The target is a HicA family toxin from Desulfosarcina, part of a type II toxin-antitoxin system. The site on it combines strand residues, including two leucine and isoleucine side chains, a tyrosine and an arginine, with neighbouring loops. The binder is a nanobody (VHH) of 113 residues.

Target sequence: MLSTKWFSPTVKPVRRCRSETLSSSNCPLRSSMSVKRRDLVRYMEQHDFYLLREGANHAIYTNGTKIIPVKRHRQFDRITANELCKQAGIKPKF

Starting nanobody: QVQLQESGGGLVQAGGSLRLSCAASGNISSIKIMGWYRQAPGKEREFVAAITKNGETVYADSVKGRFTISRDNAKNTVYLQMNSLKPEDTAVYYCASFRPKYWGQGTQVTVSS

Co-folded model of the target and the binder:
Amino acid sequence: MLSTKWFSPTVKPVRRCRSETLSSSNCPLRSSMSVKRRDLVRYMEQHDFYLLREGANHAIYTNGTKIIPVKRHRQFDRITANELCKQAGIKPKF
Amino acid sequence: QVQLQESGGGLVQAGGSLRLSCAASGNISSIKIMGWYRQAPGKEREFVAAITKNGETVYADSVKGRFTISRDNAKNTVYLQMNSLKPEDTAVYYCASFRPKYWGQGTQVTVSS
Repeated sequence: MLSTKWFSPTVKPVRRCRSETLSSSNCPLRSSMSVKRRDLVRYMEQHDFYLLREGANHAIYTNGTKIIPVKRHRQFDRITANELCKQAGIKPKF
Repeated sequence: QVQLQESGGGLVQAGGSLRLSCAASGNISSIKIMGWYRQAPGKEREFVAAITKNGETVYADSVKGRFTISRDNAKNTVYLQMNSLKPEDTAVYYCASFRPKYWGQGTQVTVSS
């Protein structure tokens, strides 16, 4: 089990992971910096967002009062994912 | 039950403008999003624009910058201002709600060259 006990922001965005994260030593730090699209969308759906429509470059999600364009990437960096949460009015947790 | 009634369609020359209206009536308290779809002959119905109760909007790329959706909550009416019309905008335009989904009867827009 790996976890970060300190920050290393000056090294490319890397931090040590913790337990129950199986796998090798410190190599997964870059993967913990990205958020899979399905996890972001699932979190949004847990907060009453649903797909309004598909577009060429993005999908449009809404909860009836906010409209959130989500790019059609398979993954997002954590900063982008958390900014989308803030735009949606839900707690950033990535 | 909800009724959606479109009006404002017609014949217009390319480069011209039209304004469509959609009045909602009936049990409309649950409707948060309204908008427009269109269907050209021989094609599938496609999304045009939508607006939320608080005025947030989204447009199809093909109409962005030319069409403007707006809403009068006091009248339960949604408008589509269509500017710089092109022959490819020729279609039946349908008013819609989204959740729950309701459709209007459609209004014909014909843009001649």

Numbering runs sequentially along each chain and follows no antibody scheme. The target's site consists of Y50, L52, R53, I60, T62 and I67 in strands, and D48, G64, T65 and K66 in loops. Every structure and outcome here is computed, so each verdict rests on a prediction and none on an assay. Each variant is built from, and compared with, the incumbent, meaning the best design so far. Replacements are always in the binder.

Q: Binder T57, in CDR2, only grazes target I67. Is predicted binding lost with T57->V?

A: No, it is preserved, and the starting design remains the incumbent. Valine swaps the hydroxyl for a methyl of similar size and is just as marginal a neighbour of I67, so the interface probably has little to notice.

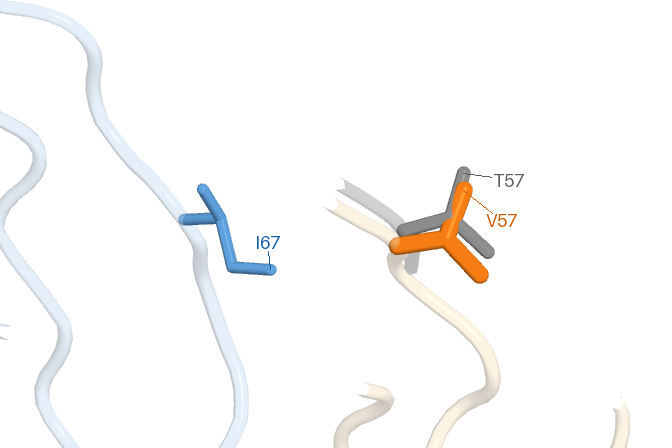
T57->V beside target I67, with the old side chain gray, the new one orange and target residues blue. Only one of the repeated predictions is pictured each time, with dashes for its possible hydrogen bonds; only those that persist from model to model count as bonds in the text.

Q: Binder K32, in CDR1, rests against target G64. What happens to predicted binding with K32->H?

A: It stays put, and the incumbent is unchanged. Histidine touches the same glycine, suggesting that this contact needs neither lysine's length nor its full positive charge.

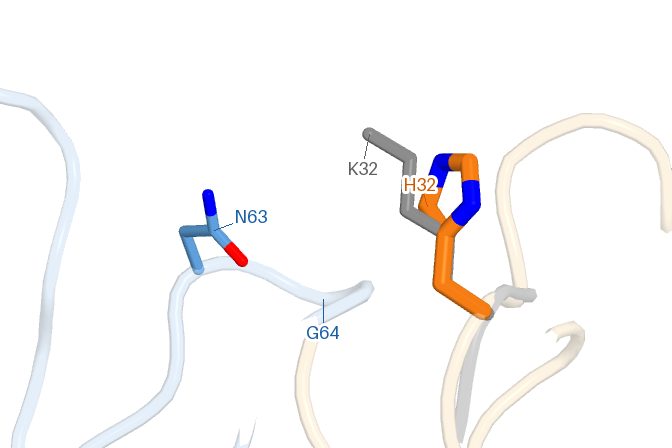
K32->H with target N63 and G64.

Q: Binder E56, in CDR2, lies against target K66 and hydrogen-bonds to the backbone of I67. Quick check on E56->M: predicted gain, loss or wash?

A: A wash, so E56 stays. Methionine gives up the hydrogen bond but contacts both K66 and I67. Nonpolar packing may make up for the missing polar interaction.

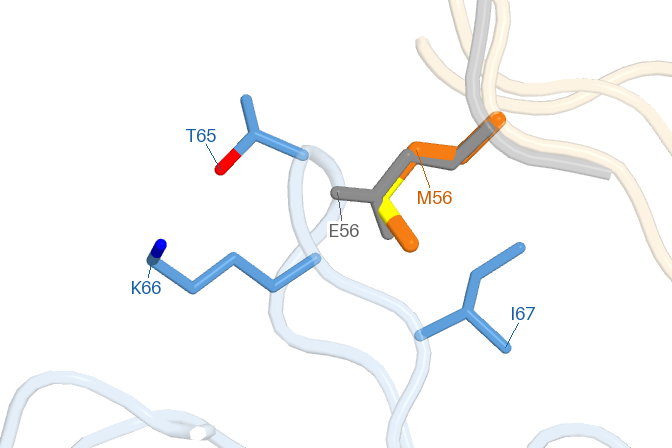
E56->M with target T65, K66 and I67.

Q: Binder I33, in CDR1, contacts target L52, T62 and G64, while N54, in CDR2, leans on target T65. Would I33->V + N54->A hurt how the binder sticks in the model?

A: No, the pair is predicted to help, and this variant becomes the incumbent. V33 keeps only the G64 contact, and A54 still meets T65. Smaller side chains may let the binder settle more easily against this target loop, but the contacts do not explain the gain, and neither replacement can be credited alone.

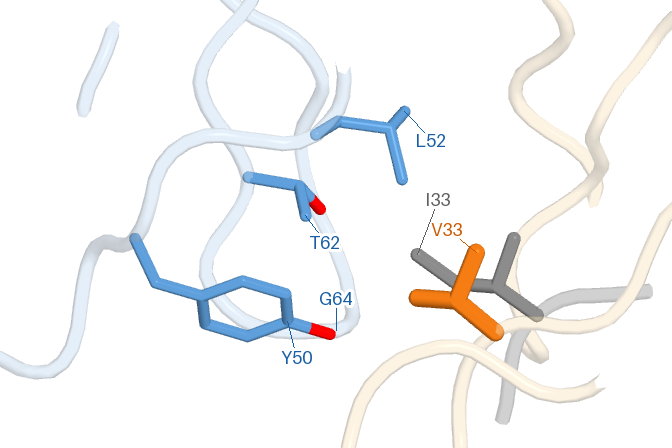
I33->V with target Y50, L52, T62 and G64.

Q: Binder K53, in CDR2, makes only glancing contact with target G64. Is predicted binding lost with K53->I?

A: No, it is gained, and I53 joins the incumbent. The backbone at this position now hydrogen-bonds to the backbone of G64. Since the side chain does not make that bond, its effect is probably indirect: isoleucine, branched close to the main chain, may favor a loop shape that suits the target.

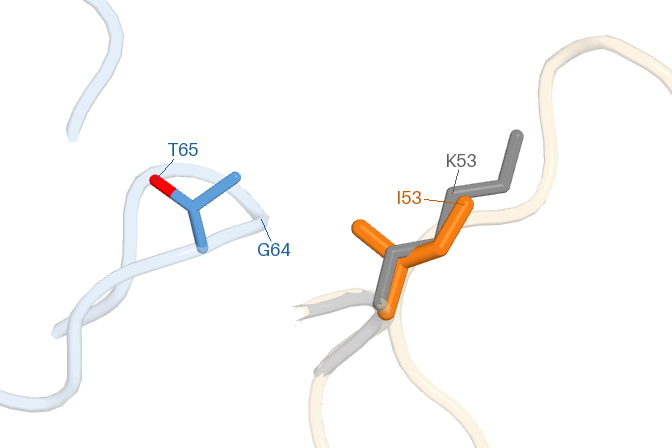
K53->I with target G64 and T65.

Q: Binder R99, in CDR3, lies against target Y50 and, in the incumbent, hydrogen-bonds to the backbone of target D48. What happens to predicted binding with R99->Y?

A: It decreases sharply, so R99 stays. Tyrosine still contacts Y50, but the bond to D48 is gone. Arginine's long, positively charged side chain can both lie along an aromatic ring and donate to a backbone carbonyl, a combination that tyrosine apparently cannot match here.

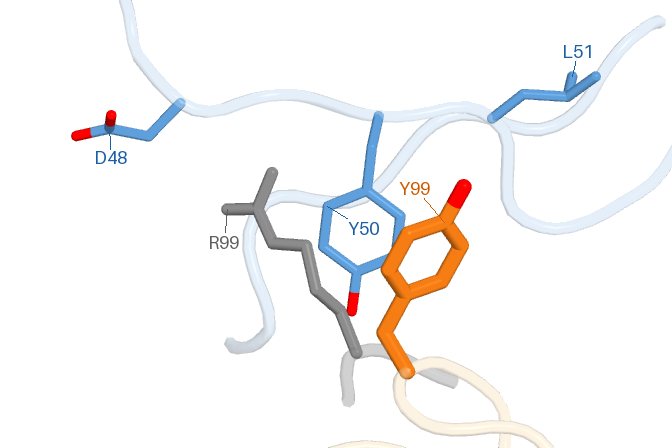
R99->Y with target D48, Y50 and L51.

Q: Binder I53 shares a backbone hydrogen bond with target G64, and F98, in CDR3, sits against target L52. For I53->L + F98->V, is the prediction a gain, loss or wash?

A: A loss, and the incumbent holds. L53 keeps the backbone bond, V98 touches target Y50 as well as L52, and binder A50 gains contact with L52. These contacts do not account for the decline, which could come from the altered branching at 53, the smaller side chain at 98, or both.

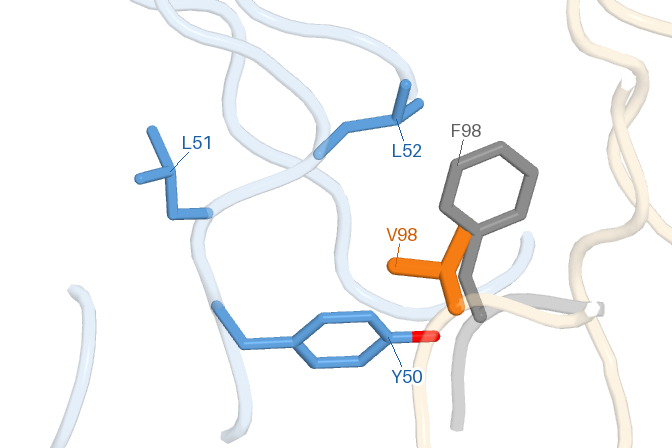
F98->V with target Y50, L51 and L52.

Q: Binder V33 contacts target G64. Would V33->L hurt modelled binding?

A: No, it likely has no real effect, and V33 is kept. Leucine reaches target L52 instead of G64, apparently trading one small packing contact for another of similar worth.

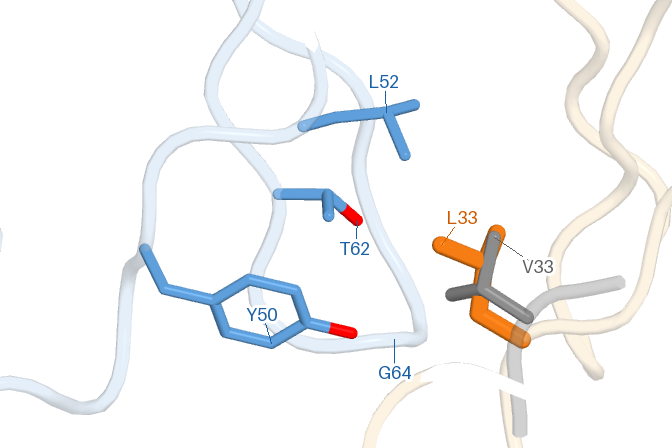
V33->L with target Y50, L52, T62 and G64.

Q: Binder I53 pairs with target G64 through a backbone hydrogen bond. Is predicted binding lost with I53->R?

A: Yes, it declines, and I53 stays. The arginine only brushes G64, without the backbone bond, much as the original lysine does. Long, flexible, positive side chains seem a poor fit here, perhaps because they do less to shape the loop.

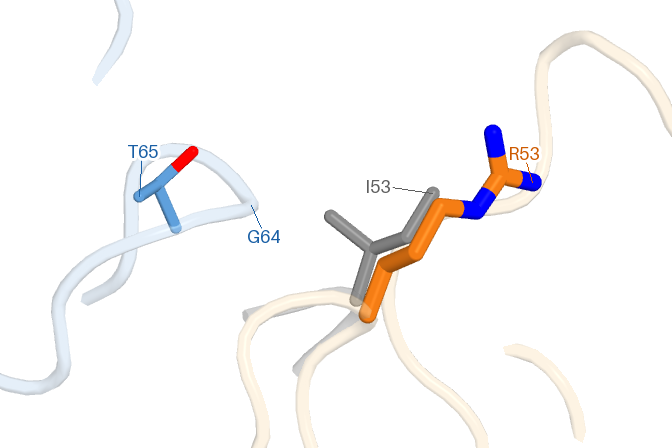
I53->R with target G64 and T65.

Q: Binder K32 still rests on target G64. What happens to predicted binding with K32->Q?

A: It stays about level, leaving the incumbent in place. Glutamine keeps the G64 contact, as histidine does. The backbone bond between binder I53 and target G64 disappears at no evident cost, which suggests that this bond is not the whole of isoleucine's advantage.

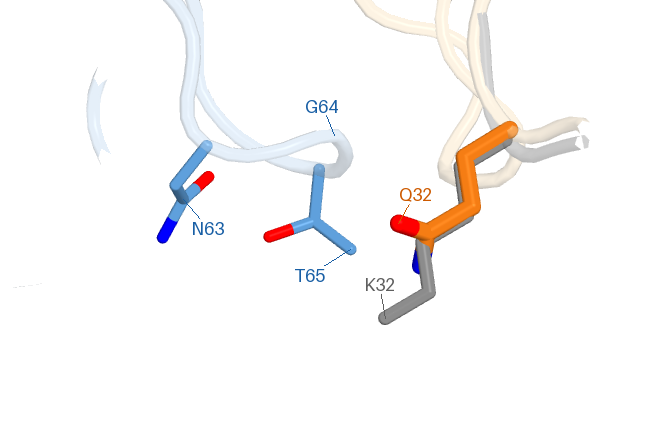
K32->Q with target N63, G64 and T65.

Q: In the incumbent, binder I53 has its backbone bond to target G64. Is I53->W a predicted gain, loss or wash?

A: A loss, so isoleucine is retained. Tryptophan hydrogen-bonds to the backbone of G64 and also to target T65, so added bonds are no guarantee of improvement. Its bulk may be awkward beside this loop, in keeping with a preference for a compact, branched side chain.

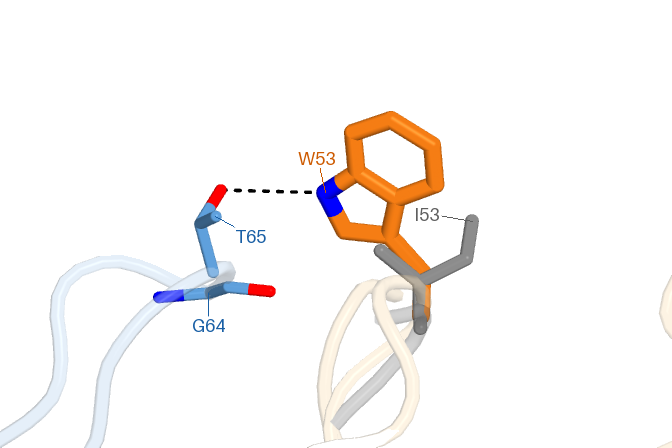
I53->W with target G64 and T65.

Q: Binder V58, in CDR2, nestles against target I60 and I67. Would V58->D hurt binding in the model?

A: No, it should help, and this variant becomes the incumbent. Aspartate keeps both isoleucine contacts and forms a salt bridge with target R53, while the backbone of binder Y59 gains a hydrogen bond to that same arginine. A charge beside a hydrophobic patch is often costly, but this one has an oppositely charged partner within reach, which probably explains the gain.

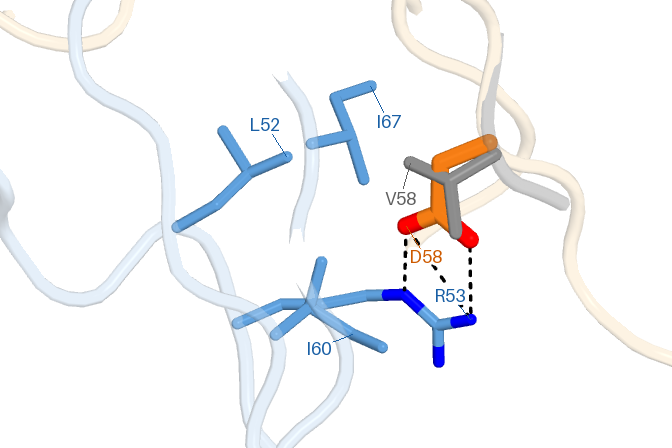
V58->D with target L52, R53, I60 and I67.

Q: Binder D58 forms a salt bridge with target R53 and contacts I60 and I67, while the backbone of Y59, also in CDR2, bonds to R53. Is predicted binding lost with D58->G + Y59->M?

A: Yes, it falls steeply, and the incumbent stands. G58 is left with a faint touch on I67, and M59 has no consistent contact with the target. Glycine removes both charge and packing and may loosen the backbone, a plausible cause, although the two replacements are not separated here.

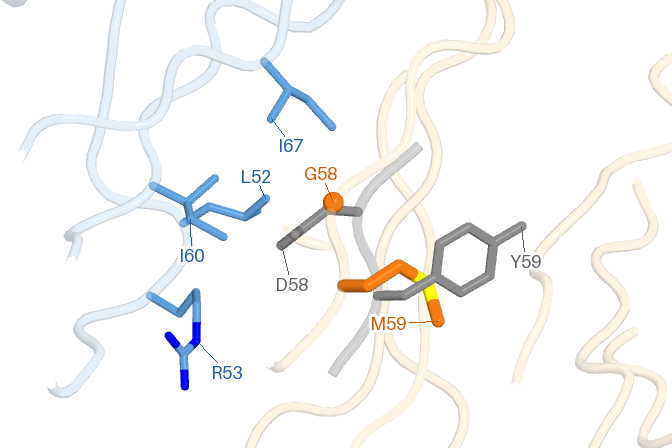
D58->G + Y59->M with target L52, R53, I60 and I67.

Q: Binder E56 contacts target K66 and I67 and bonds to the I67 backbone, while D58 pairs with target R53 and touches I60 and I67. What happens to predicted binding with E56->S + D58->Y?

A: It decreases greatly, and both acidic residues stay. S56 bonds to the backbone of target T65 instead. Y58 spreads over target I60, I67 and P69, but the salt bridge is gone, as is the bond from binder Y59 to R53. Wider packing seems unable to repay these losses, though either replacement could contribute.

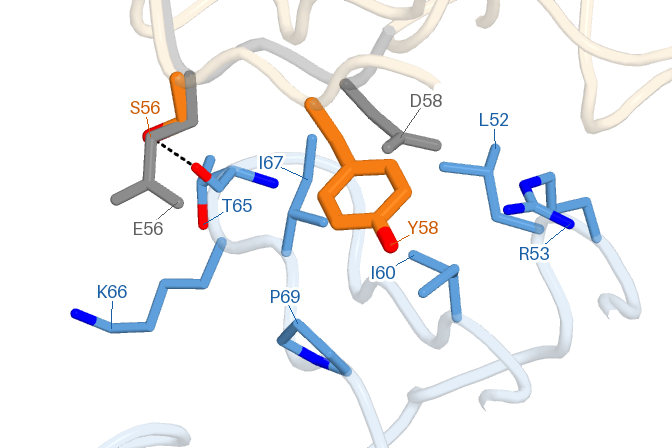
E56->S + D58->Y with target L52, R53, I60, T65, K66, I67 and P69.

Q: Binder T52, in CDR2, fits against target G64, T65 and I67 and hydrogen-bonds to the T65 backbone, while the Y59 backbone bonds to target R53. Is T52->I + Y59->D a predicted gain, loss or wash?

A: A large loss, so the incumbent holds. D59 keeps the backbone bond, and binder D58 gains packing against R53. I52 adds contact with target K66 but has no hydroxyl to bond to T65. Nearby, binder V33, A54 and E56 lose their packing on target G64, T65 and K66, respectively. The larger side chain may be prying the loops apart, though this pair alone cannot establish that.

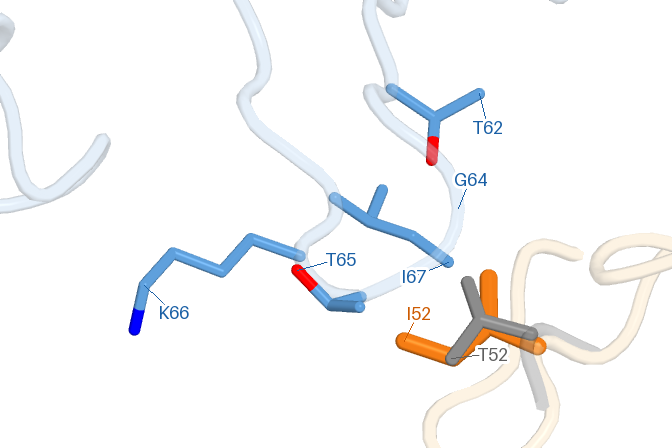
T52->I with target T62, G64, T65, K66 and I67.

Q: Binder Y59 reaches target R53 through its backbone. Would Y59->D on its own hurt modelled binding?

A: No, it likely makes little difference, and Y59 is kept. D59 only skims R53, so neither the tyrosine ring nor the backbone bond appears essential. This also points to T52->I as the main cause of the previous variant's large predicted loss.

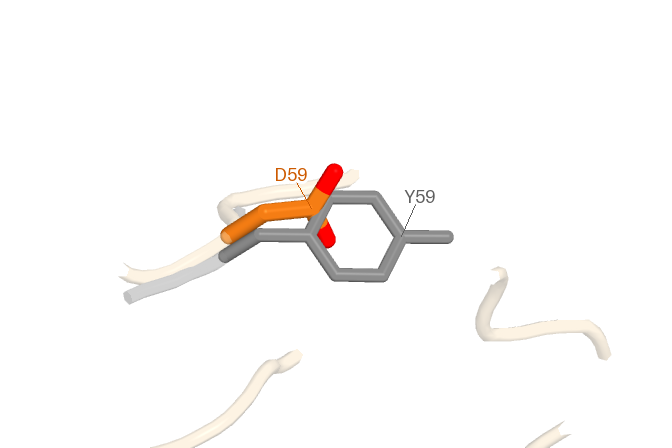
Y59->D, with no target residue near enough to be drawn.

Q: Binder F98 sits against target L52. Is predicted binding lost with F98->I?

A: No, it is preserved, and the incumbent is unchanged. I98 only brushes target Y50 and L52, but binder framework residue F47 now contacts L52, and D58 adds packing against target R53. These contacts may compensate, and an aromatic ring at 98 seems optional.

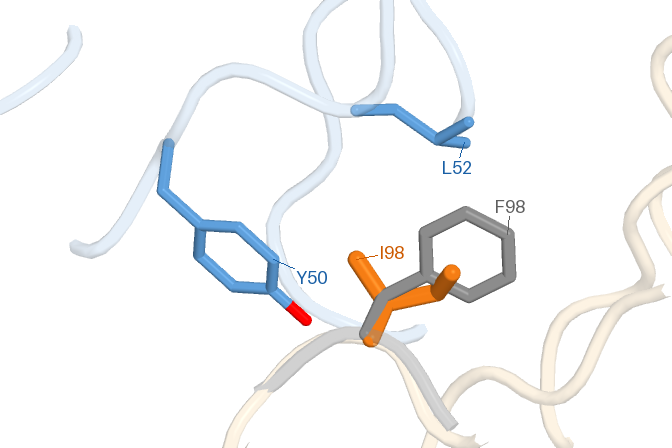
F98->I with target Y50 and L52.

Q: Binder F98 contacts target L52, and R99 lies along target Y50. What happens to predicted binding with F98->A + R99->G?

A: It decreases, so both original residues stay. A98 merely grazes Y50 and L52, and G99 hardly reaches Y50. Trimming both side chains probably leaves CDR3 too little surface to cover this patch, though the share of each is unknown.

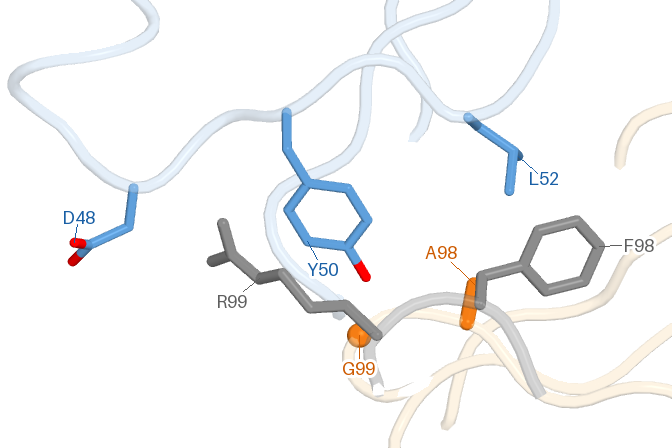
F98->A + R99->G with target D48, Y50 and L52.

Q: Binder A50, in CDR2, lightly touches target L52. Is A50->S a predicted gain, loss or wash?

A: A loss, and A50 stays. Serine touches L52 just as lightly, so the contacts offer no explanation. One possibility is that its hydroxyl sheds water beside the leucine without finding a hydrogen-bond partner.

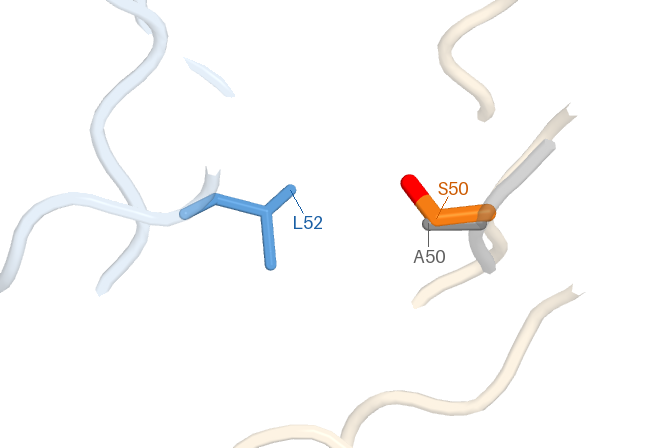
A50->S with target L52.

The best design overall carries I33->V + K53->I + N54->A + V58->D. It is predicted to bind far better than the starting nanobody, and its interface is modelled with confidence.

Final nanobody: QVQLQESGGGLVQAGGSLRLSCAASGNISSIKVMGWYRQAPGKEREFVAAITIAGETDYADSVKGRFTISRDNAKNTVYLQMNSLKPEDTAVYYCASFRPKYWGQGTQVTVSS

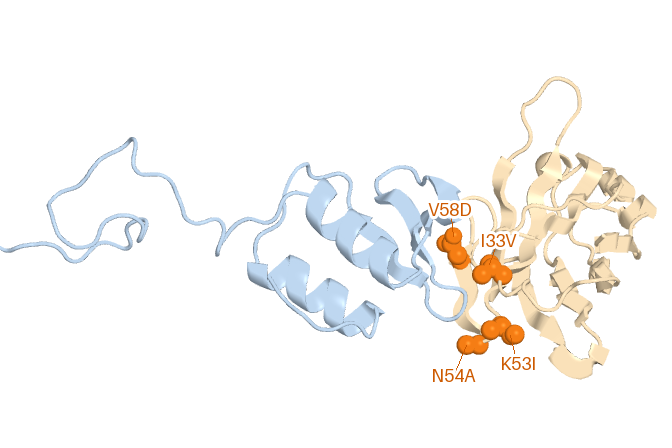
The whole final complex, with the target pale blue, the binder pale orange and the side chains that differ from the start shown as orange spheres.

The predictions favor a binder whose CDR2 fits closely along target G64 to I67 and also engages target R53. At binder 58 they favor aspartate, which pairs with that arginine while still touching target I60 and I67, and framework F47 contacts the arginine too. At binder 52 they favor threonine, small and able to bond to the target T65 backbone. Isoleucine is the best residue tried at binder 53, and V33 and A54 are favored as a pair.

On the target's Y50 and L52 patch, the predictions favor arginine at binder 99, a sizeable hydrophobic residue such as phenylalanine or isoleucine at 98, and alanine over serine at 50. They leave some freedom at binder 32, 33, 56, 57 and 59, where the single replacements tried change little.

The choices to avoid, as modelled, are lysine, arginine or tryptophan at binder 53, tyrosine at 99, serine at 50 and, most likely, isoleucine at 52. Paired changes that remove the aspartate at 58 or strip the side chains from 98 and 99 also fare poorly. Throughout, a side chain's shape and a well-placed charge appear to matter more than how many contacts it makes.